Scientist: A proline sits just beyond a lysine-serine loop on this target, a mycobacterial protein of the deazaflavin-dependent nitroreductase family. Our binder is a nanobody, and numbering runs sequentially along each chain, without an antibody scheme.

The target: MPDESPSAEYRWAPPDLDELKKSAVGDAPSSTAINDDTIQQFRANNGAIVQGLFAGMRGLLLHTVGAKSGAPRVTPLYRFDFEERWHVVGADGGSPKAPAWVHNLRAVTQACVEVGSNTGTGTTIHEVRVRELSEPERRRVWNALRQEIPHVDRFQANTKRVIPIFELSRA

The starting nanobody: QVQLQESGGGLVQAGGSLRLSCAASGSISSDASVGWYRQAPGKQRELVAVILLTIIRYADSVKGRFTISRDNAKNTVYLQMDSLRPEDTAVYYCNAQWVYDSDEQYWGQGTQVTVSS

Structure prediction before any mutation:
């Protein structure tokens, strides 16, 4: 009797850098428009994203504010659940520059995230403590992450920056 | 449509305190960022403090001296300003910004804060 079944997460593959670029070309939705559609789905479907570039992603919505502008931002992110903690990964498909939310998280020790509601509809907002993982911890968590999302090794190979992992723990 | 009205400005001696209030004429959703900005004569307007949900950020120049807070029942955001310095002299503006409606933001008319030495 075979003793392996693929995990539920093998059905989702994060978009690579080429796929992200293609979706932003011409009249394709901009990154903001893709985020808005993803956010609407997430909120409407108890955290599920059912169509588009991020369909099937287990995620969260990260709330940040600009350090100088004060402008609010909501960013849908892949959520890696490991050892009863949430983690977010600053890969952005292997882009050579860190996404803006990474810079925002480096500036804080607390953040707000939305996740699917335990009551079956909508989302719940949580205050979380934010910790960027040290290099040894990052490597340990990365080893677990690659088993769920093998694509992350290719993303790291596509950039010289060390792709950060942030641990998010509920207060 | 939301209108913002600042109050609580005035003249105060260095080392003193003021509390600014920003009252909204309508409901502000919990996912709007509401903040205080200031503009001194001849300078650009700068962020002083902002609150979004439980996220609070301060300009480095005011950390430890200023405290932003929100009372959702009163649709009001406060800026408690302690240990005031002459360089805090400026017009202080309240602002509310939303992510979802990309151009939707509202400014108050401002309240003058003057700190004498």
């Amino acid at each position: 009797m075979p003793d392996e079944s693929p995990s539920a997460e093998y059905r989702w593959a994060p978009p690579d850098l080429d796929e992200l670029k293609k979706s932003a070309v011409g009249d394709a939705p901009s990154s903001t428009a893709i985020n808005d559609d993803t956010i609407q789905q997430f909120r409407a479907n108890n955290g599920a994203i059912v169509q588009g570039l991020f369909a099937g992603m287990r995620g969260l919505l990260l709330h940040t504010v600009g350090a100088k502008s004060g402008a609010p931002r909501v960013t849908p992110l892949y959520r890696f659940d490991f050892e009863e903690r949430w983690h977010v990964v600053g890969a952005d498909g292997g882009s050579p520059k860190a996404p803006a939310w990474v810079h925002n998280l480096r500036a804080v020790t607390q953040a707000c995230v939305e996740v699917g509601s335990n009551t079956g509809t909508g989302t719940t907002i949580h205050e979380v403590r934010v910790r960027e993982l040290s290099e040894p911890e990052r490597r340990r968590v990365w080893n677990a992450l690659r088993q769920e999302i093998p694509h992350v090794d290719r993303f790291q190979a596509n950039t010289k920056r060390v792709i950060p992992i942030f641990e998010l723990s509920r207060a | 449509q939301v209108q913002l009205q600042e109050s609580g400005g005035g003249l105060v001696q260095a080392g003193g305190s003021l509390r600014l209030s920003c009252a909204a004429s309508g409901s502000i959703s919990s996912d709007a960022s509401v903040g205080w900005y200031r503009q001194a004569p001849g300078k650009q307007r700068e962020l002083v403090a902002v609150i979004l949900l439980t996220i609070i950020r301060y300009a480095d120049s005011v950390k430890g001296r200023f405290t932003i807070s929100r009372d959702n029942a009163k649709n009001t955001v406060y800026l408690q300003m302690d240990s005031l310095r002459p360089e805090d002299t400026a017009v202080y503006y309240c602002n509310a910004q939303w992510v979802y409606d990309s151009d939707e933001q509202y400014w108050g008319q401002g309240t003058q804060v003057t700190v004498s030495s």

How does it engage that patch?

Colleague: Every structure and binding verdict here comes from computation, with nothing measured. The proline, target P72, touches all three binder CDRs. Binder S33, Y37, R57 and Q97 hydrogen-bond to the target backbone nearby, and CDR2 lies against the strands carrying target H63 and C112.

Scientist: Is L to V at position 53 an improvement or a regression?

Colleague: A large predicted regression. In CDR2, leucine rests against target H63, C112 and I125, while the valine candidate finds no reliable binding arrangement. The shorter side chain may lack the reach.

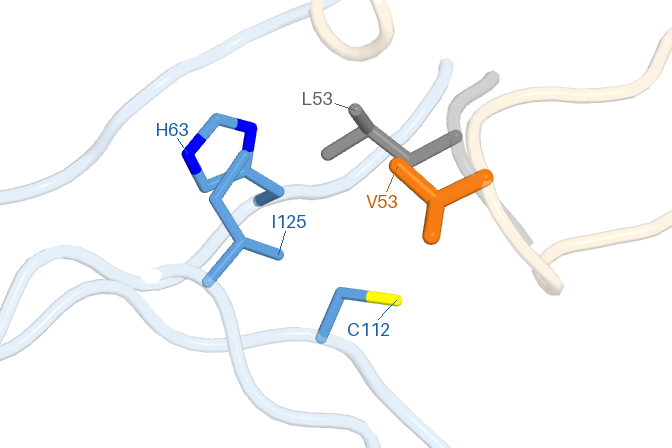
L to V at position 53 near target H63, C112 and I125, with the old side chain gray, the new one orange and target residues blue. Throughout, dashed lines are the polar contacts of just the one model drawn; the text follows the consensus of the predictions, so the two can differ.

Scientist: Might D to L at position 31, with S to D at position 33, bind more poorly?

Colleague: Yes, far poorer binding is expected. In CDR1, D31 only grazes target R43, whereas S33 touches target P72 and bonds to the backbone of target G70. The candidate cannot be placed with confidence. A charge may be unwelcome against that backbone, but either replacement could be responsible.

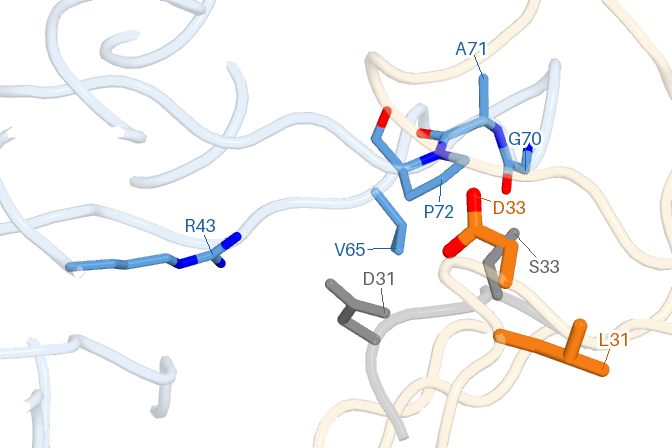
The replacements at 31 and 33, laid onto the earlier pose, near target R43, G70 and P72.

Scientist: Are D to E at position 31 and L to G at position 53 likely to make the binder stickier?

Colleague: No, likely much less sticky, and no convincing complex emerges. Glutamate keeps the charge at a marginal contact, while glycine removes the whole side chain facing target H63, C112 and I125. I suspect the glycine, though the pair leaves that open.

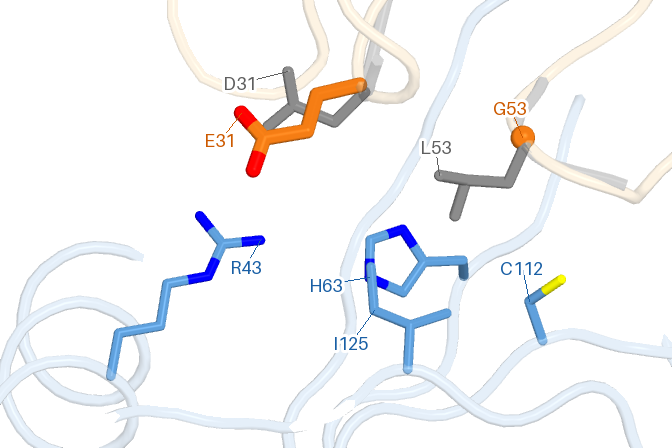
The replacements at 31 and 53, laid onto the earlier pose, near target R43, H63, C112 and I125.

Scientist: Is V to Y at position 99, together with Y to S at position 100, harmful or helpful?

Colleague: Helpful, the prediction says, so this becomes the template, the design that later replacements build on. In CDR3, Y99 keeps valine's contacts with target P72, R73 and V74, adds target I39, and hydrogen-bonds to target D36. Binder Y100 used to touch that aspartate, but S100 has no lasting contact. Elsewhere, binder T54 meets target E127, and binder V50 leaves target G70. A ring tipped with a hydroxyl plausibly suits this partly greasy, partly acidic patch, though the replacements share the credit.

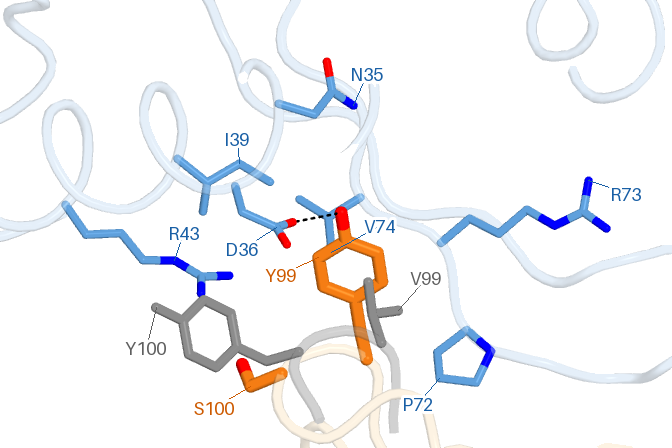
The replacements at 99 and 100 near target D36, I39, P72, R73 and V74.

Scientist: Say we engineer in S to W at position 33. Gain, loss or no real change?

Colleague: A large computed loss, with no dependable pose. Serine fits against target P72 while bonding to the backbone of target G70, and tryptophan is probably too bulky for that space.

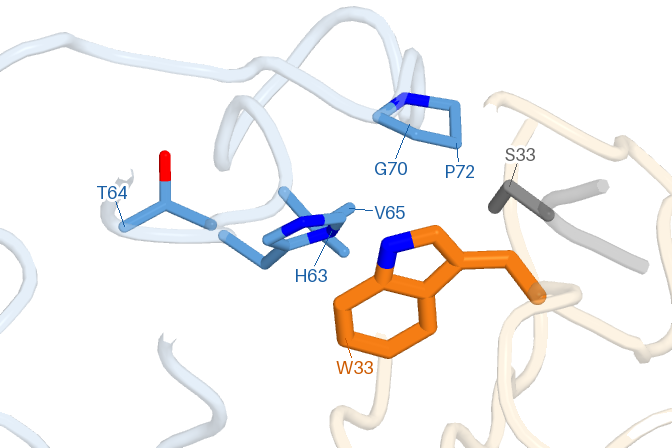
S to W at position 33 near target V65, G70 and P72.

Scientist: If the binder carries T to R at position 54, does binding get stronger?

Colleague: No, it is predicted to weaken. This CDR2 threonine touches target E127. Arginine keeps that contact and adds a salt bridge, and binder V50 regains target G70, so the contacts don't explain the decline. Perhaps the bridge cannot repay the cost of immobilizing a long side chain.

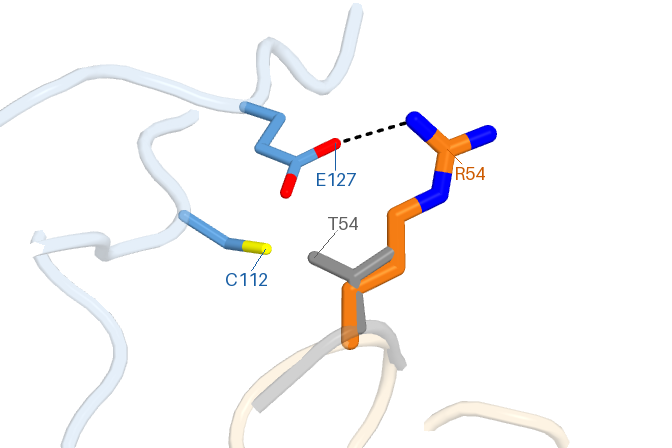
T to R at position 54 near target C112 and E127.

Scientist: Does V to L at position 50 improve on the template or regress?

Colleague: It regresses sharply in the model. At the start of CDR2, valine touches target V65, and leucine reaches target G70 as well. But binder L47 loses G70, and binder R57 loses target A67. The extra bulk may push its neighbors off the loop.

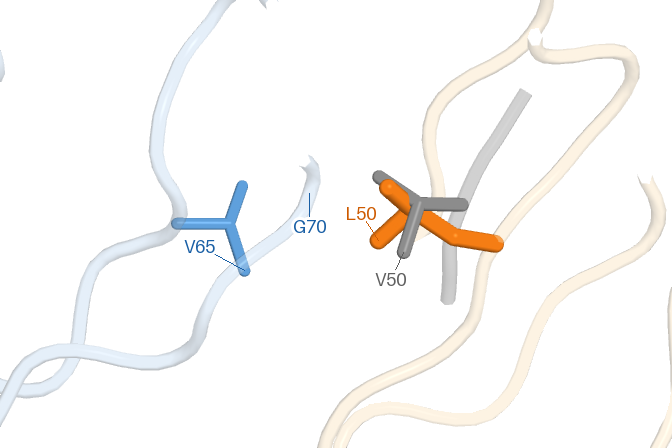
V to L at position 50 near target V65 and G70.

Scientist: Should we expect poorer binding from L to V at position 53 plus Y to V at position 99?

Colleague: Yes, much poorer binding is expected. V53 keeps target C112 but gives up target H63 and I125. V99 retains only target V74, losing the hydrogen bond to target D36, and binder L52 slips off target P72. Valine at 53 already fared badly alone, so this cannot tell us the tyrosine's separate worth.

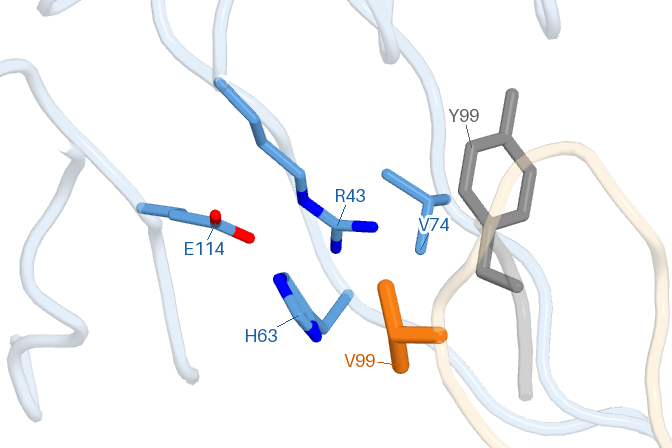
Y to V at position 99, with the old binder laid onto the new pose, near target R43 and V74.

Scientist: Is L to R at position 53 likely to make it stickier?

Colleague: Yes, it is predicted to be stickier, and it becomes the template. Arginine holds target C112 but drops target H63 and I125. Meanwhile binder V50 recovers target G70, and binder I55 gains target V108 and A111. Since valine also touched only C112 in the previous candidate, that contact is not the explanation. A long side chain may let CDR2 settle more favorably.

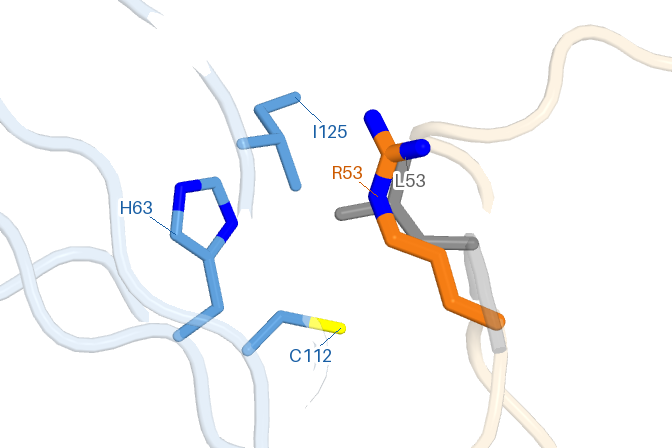
L to R at position 53 near target H63, C112 and I125.

Scientist: Does T to Y at position 54 harm or help?

Colleague: It harms predicted binding. Tyrosine keeps threonine's contact with target E127 and adds target C112, so no lost contact accounts for it. As with arginine here, a large side chain may simply fit awkwardly.

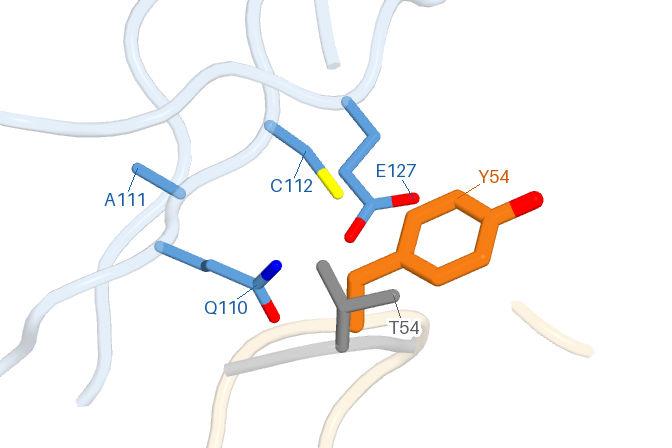
T to Y at position 54 near target Q110, C112 and E127.

Scientist: Say we put in L to R at position 52. Gain or loss?

Colleague: A heavy predicted loss. This CDR2 leucine lies against target V65 and P72, both nonpolar, and the arginine candidate has no trustworthy pose. Burying a charge there is probably costly.

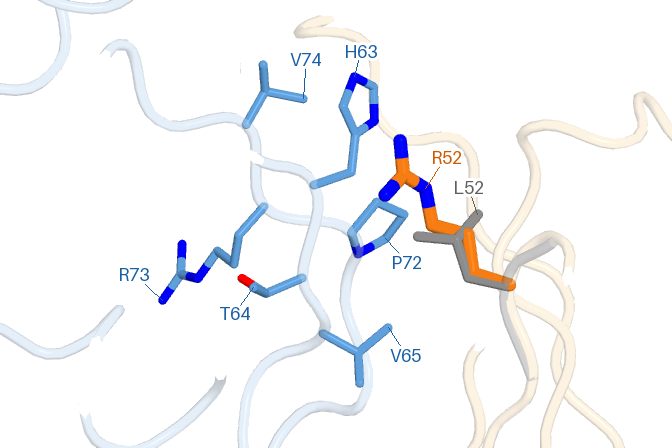
L to R at position 52, laid onto the earlier pose, near target V65 and P72.

Scientist: With L to A at position 52, would binding strengthen?

Colleague: No, it should weaken greatly, by the computation, and again the pose is uncertain. Alanine is nonpolar but probably too short to span target V65 and P72. The position seems to need both size and hydrophobicity.

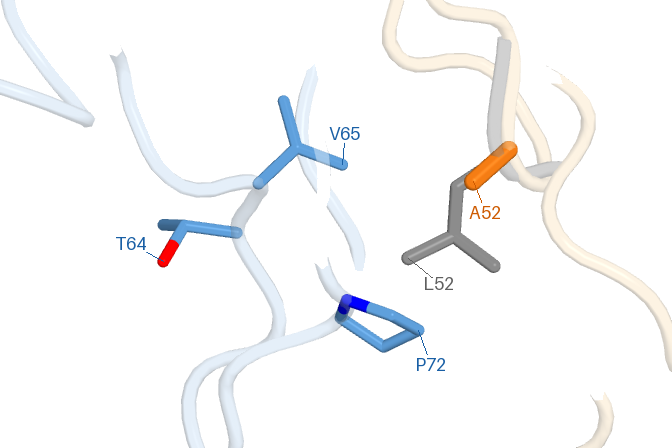
L to A at position 52, laid onto the earlier pose, near target V65 and P72.

Scientist: Is T to V at position 54 an improvement or a regression?

Colleague: A predicted improvement, and the new template. Valine keeps target E127 and adds target Q110, although binder I55 lets go of target V108. Swapping a hydroxyl for a methyl preserves the compact shape and may suit the carbon stems of those polar residues.

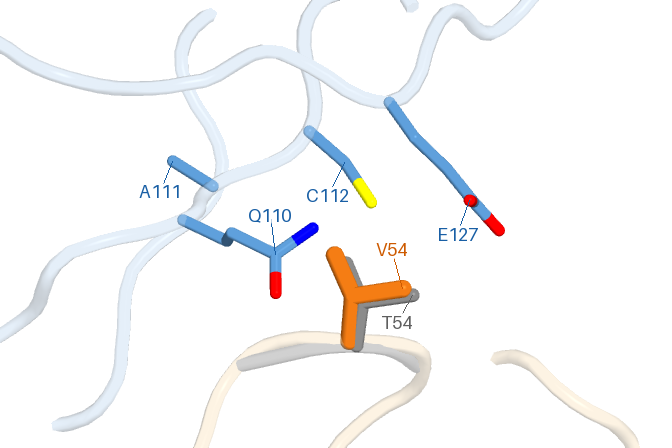
T to V at position 54 near target Q110, C112 and E127.

Scientist: Might V to W at position 54, with R to V at position 57, bind more poorly?

Colleague: Yes, far poorer binding is predicted. W54 trades target Q110 for target C112 and I125, and hydrogen-bonds to target E127. In the template, CDR2's R57 bonds to target N104 and the backbone of target V65, and touches target A67 and A107; valine merely touches V65. Binder L47 and I55 gain contacts, but binder Y37 and Q97 loosen their hold on target S69. Both bulk at 54 and the missing arginine could contribute.

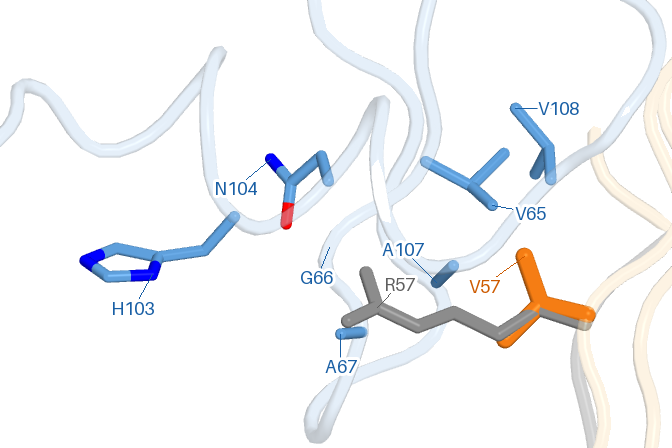
R to V at position 57 near target V65, A67, N104 and A107.

Scientist: Are D to E at position 31 and I to R at position 55 likely to add stickiness?

Colleague: No, the model expects far less and offers no firm pose. D31 now just brushes target P72, while I55, in CDR2, nestles against target H63, V65 and A111. That largely nonpolar surface may reject arginine, but neither replacement is tested alone.

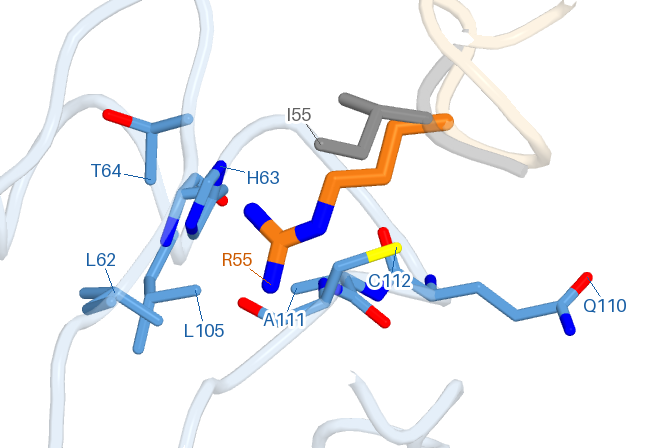
I to R at position 55, laid onto the earlier pose, near target H63 and A111.

Scientist: Are S to V at position 33 and Q to L at position 97 harmful or helpful?

Colleague: Very harmful, as modelled. V33 touches target V65 and P72, and L97, in CDR3, touches target A71 and P72. Neither side chain can hydrogen-bond, so the links to the backbone of target G70 and S69 disappear. Binder Y37, L47 and V50 also lose contacts. Nonpolar packing seems a poor substitute along this loop.

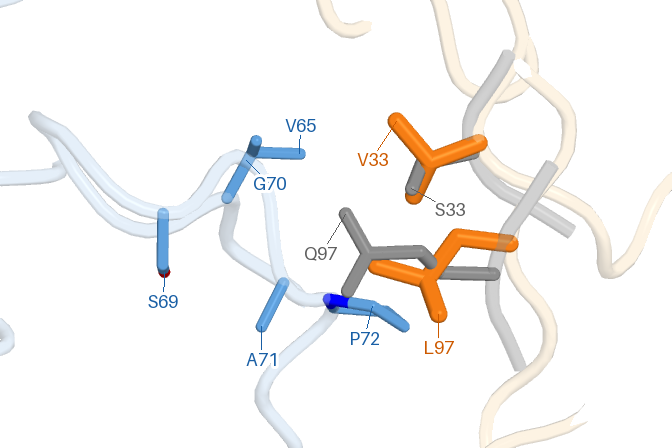
The replacements at 33 and 97 near target S69, G70, A71 and P72.

Scientist: Which design comes out best overall?

Colleague: The one carrying R53, V54, Y99 and S100. It is predicted to bind far better than the start, with a confidently modelled interface.

Its sequence: QVQLQESGGGLVQAGGSLRLSCAASGSISSDASVGWYRQAPGKQRELVAVILRVIIRYADSVKGRFTISRDNAKNTVYLQMDSLRPEDTAVYYCNAQWYSDSDEQYWGQGTQVTVSS

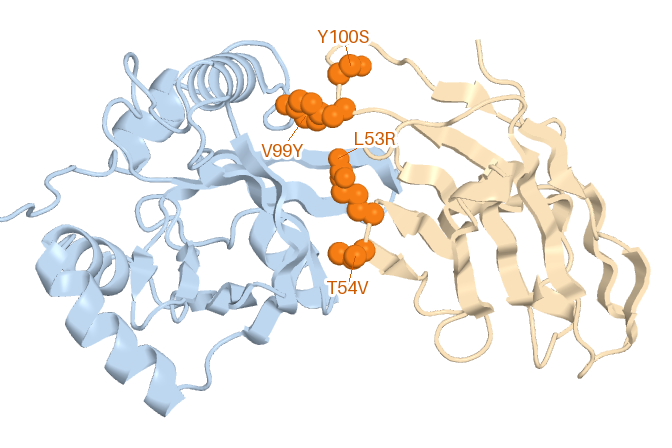
The final complex, with the target pale blue, the binder pale orange and side chains that differ from the start as orange spheres.

Scientist: So what does this target want from a binder?

Colleague: The predictions favor hydrogen bonds to the target backbone from binder S33, Y37, Q97 and R57, around a closely fitted nonpolar center of binder V50, L52 and I55. They favor a long side chain at 53, arginine being the best tried, compact valine at 54, and tyrosine at 99 reaching target D36, alongside serine at 100. Support for 55, 57, 97 and 99 comes from paired replacements, and Y37 is never varied. The predictions discourage bulk at 33, 50 and 54, shortening at 52 or 53, charge at 52, and giving up backbone hydrogen bonds for extra packing.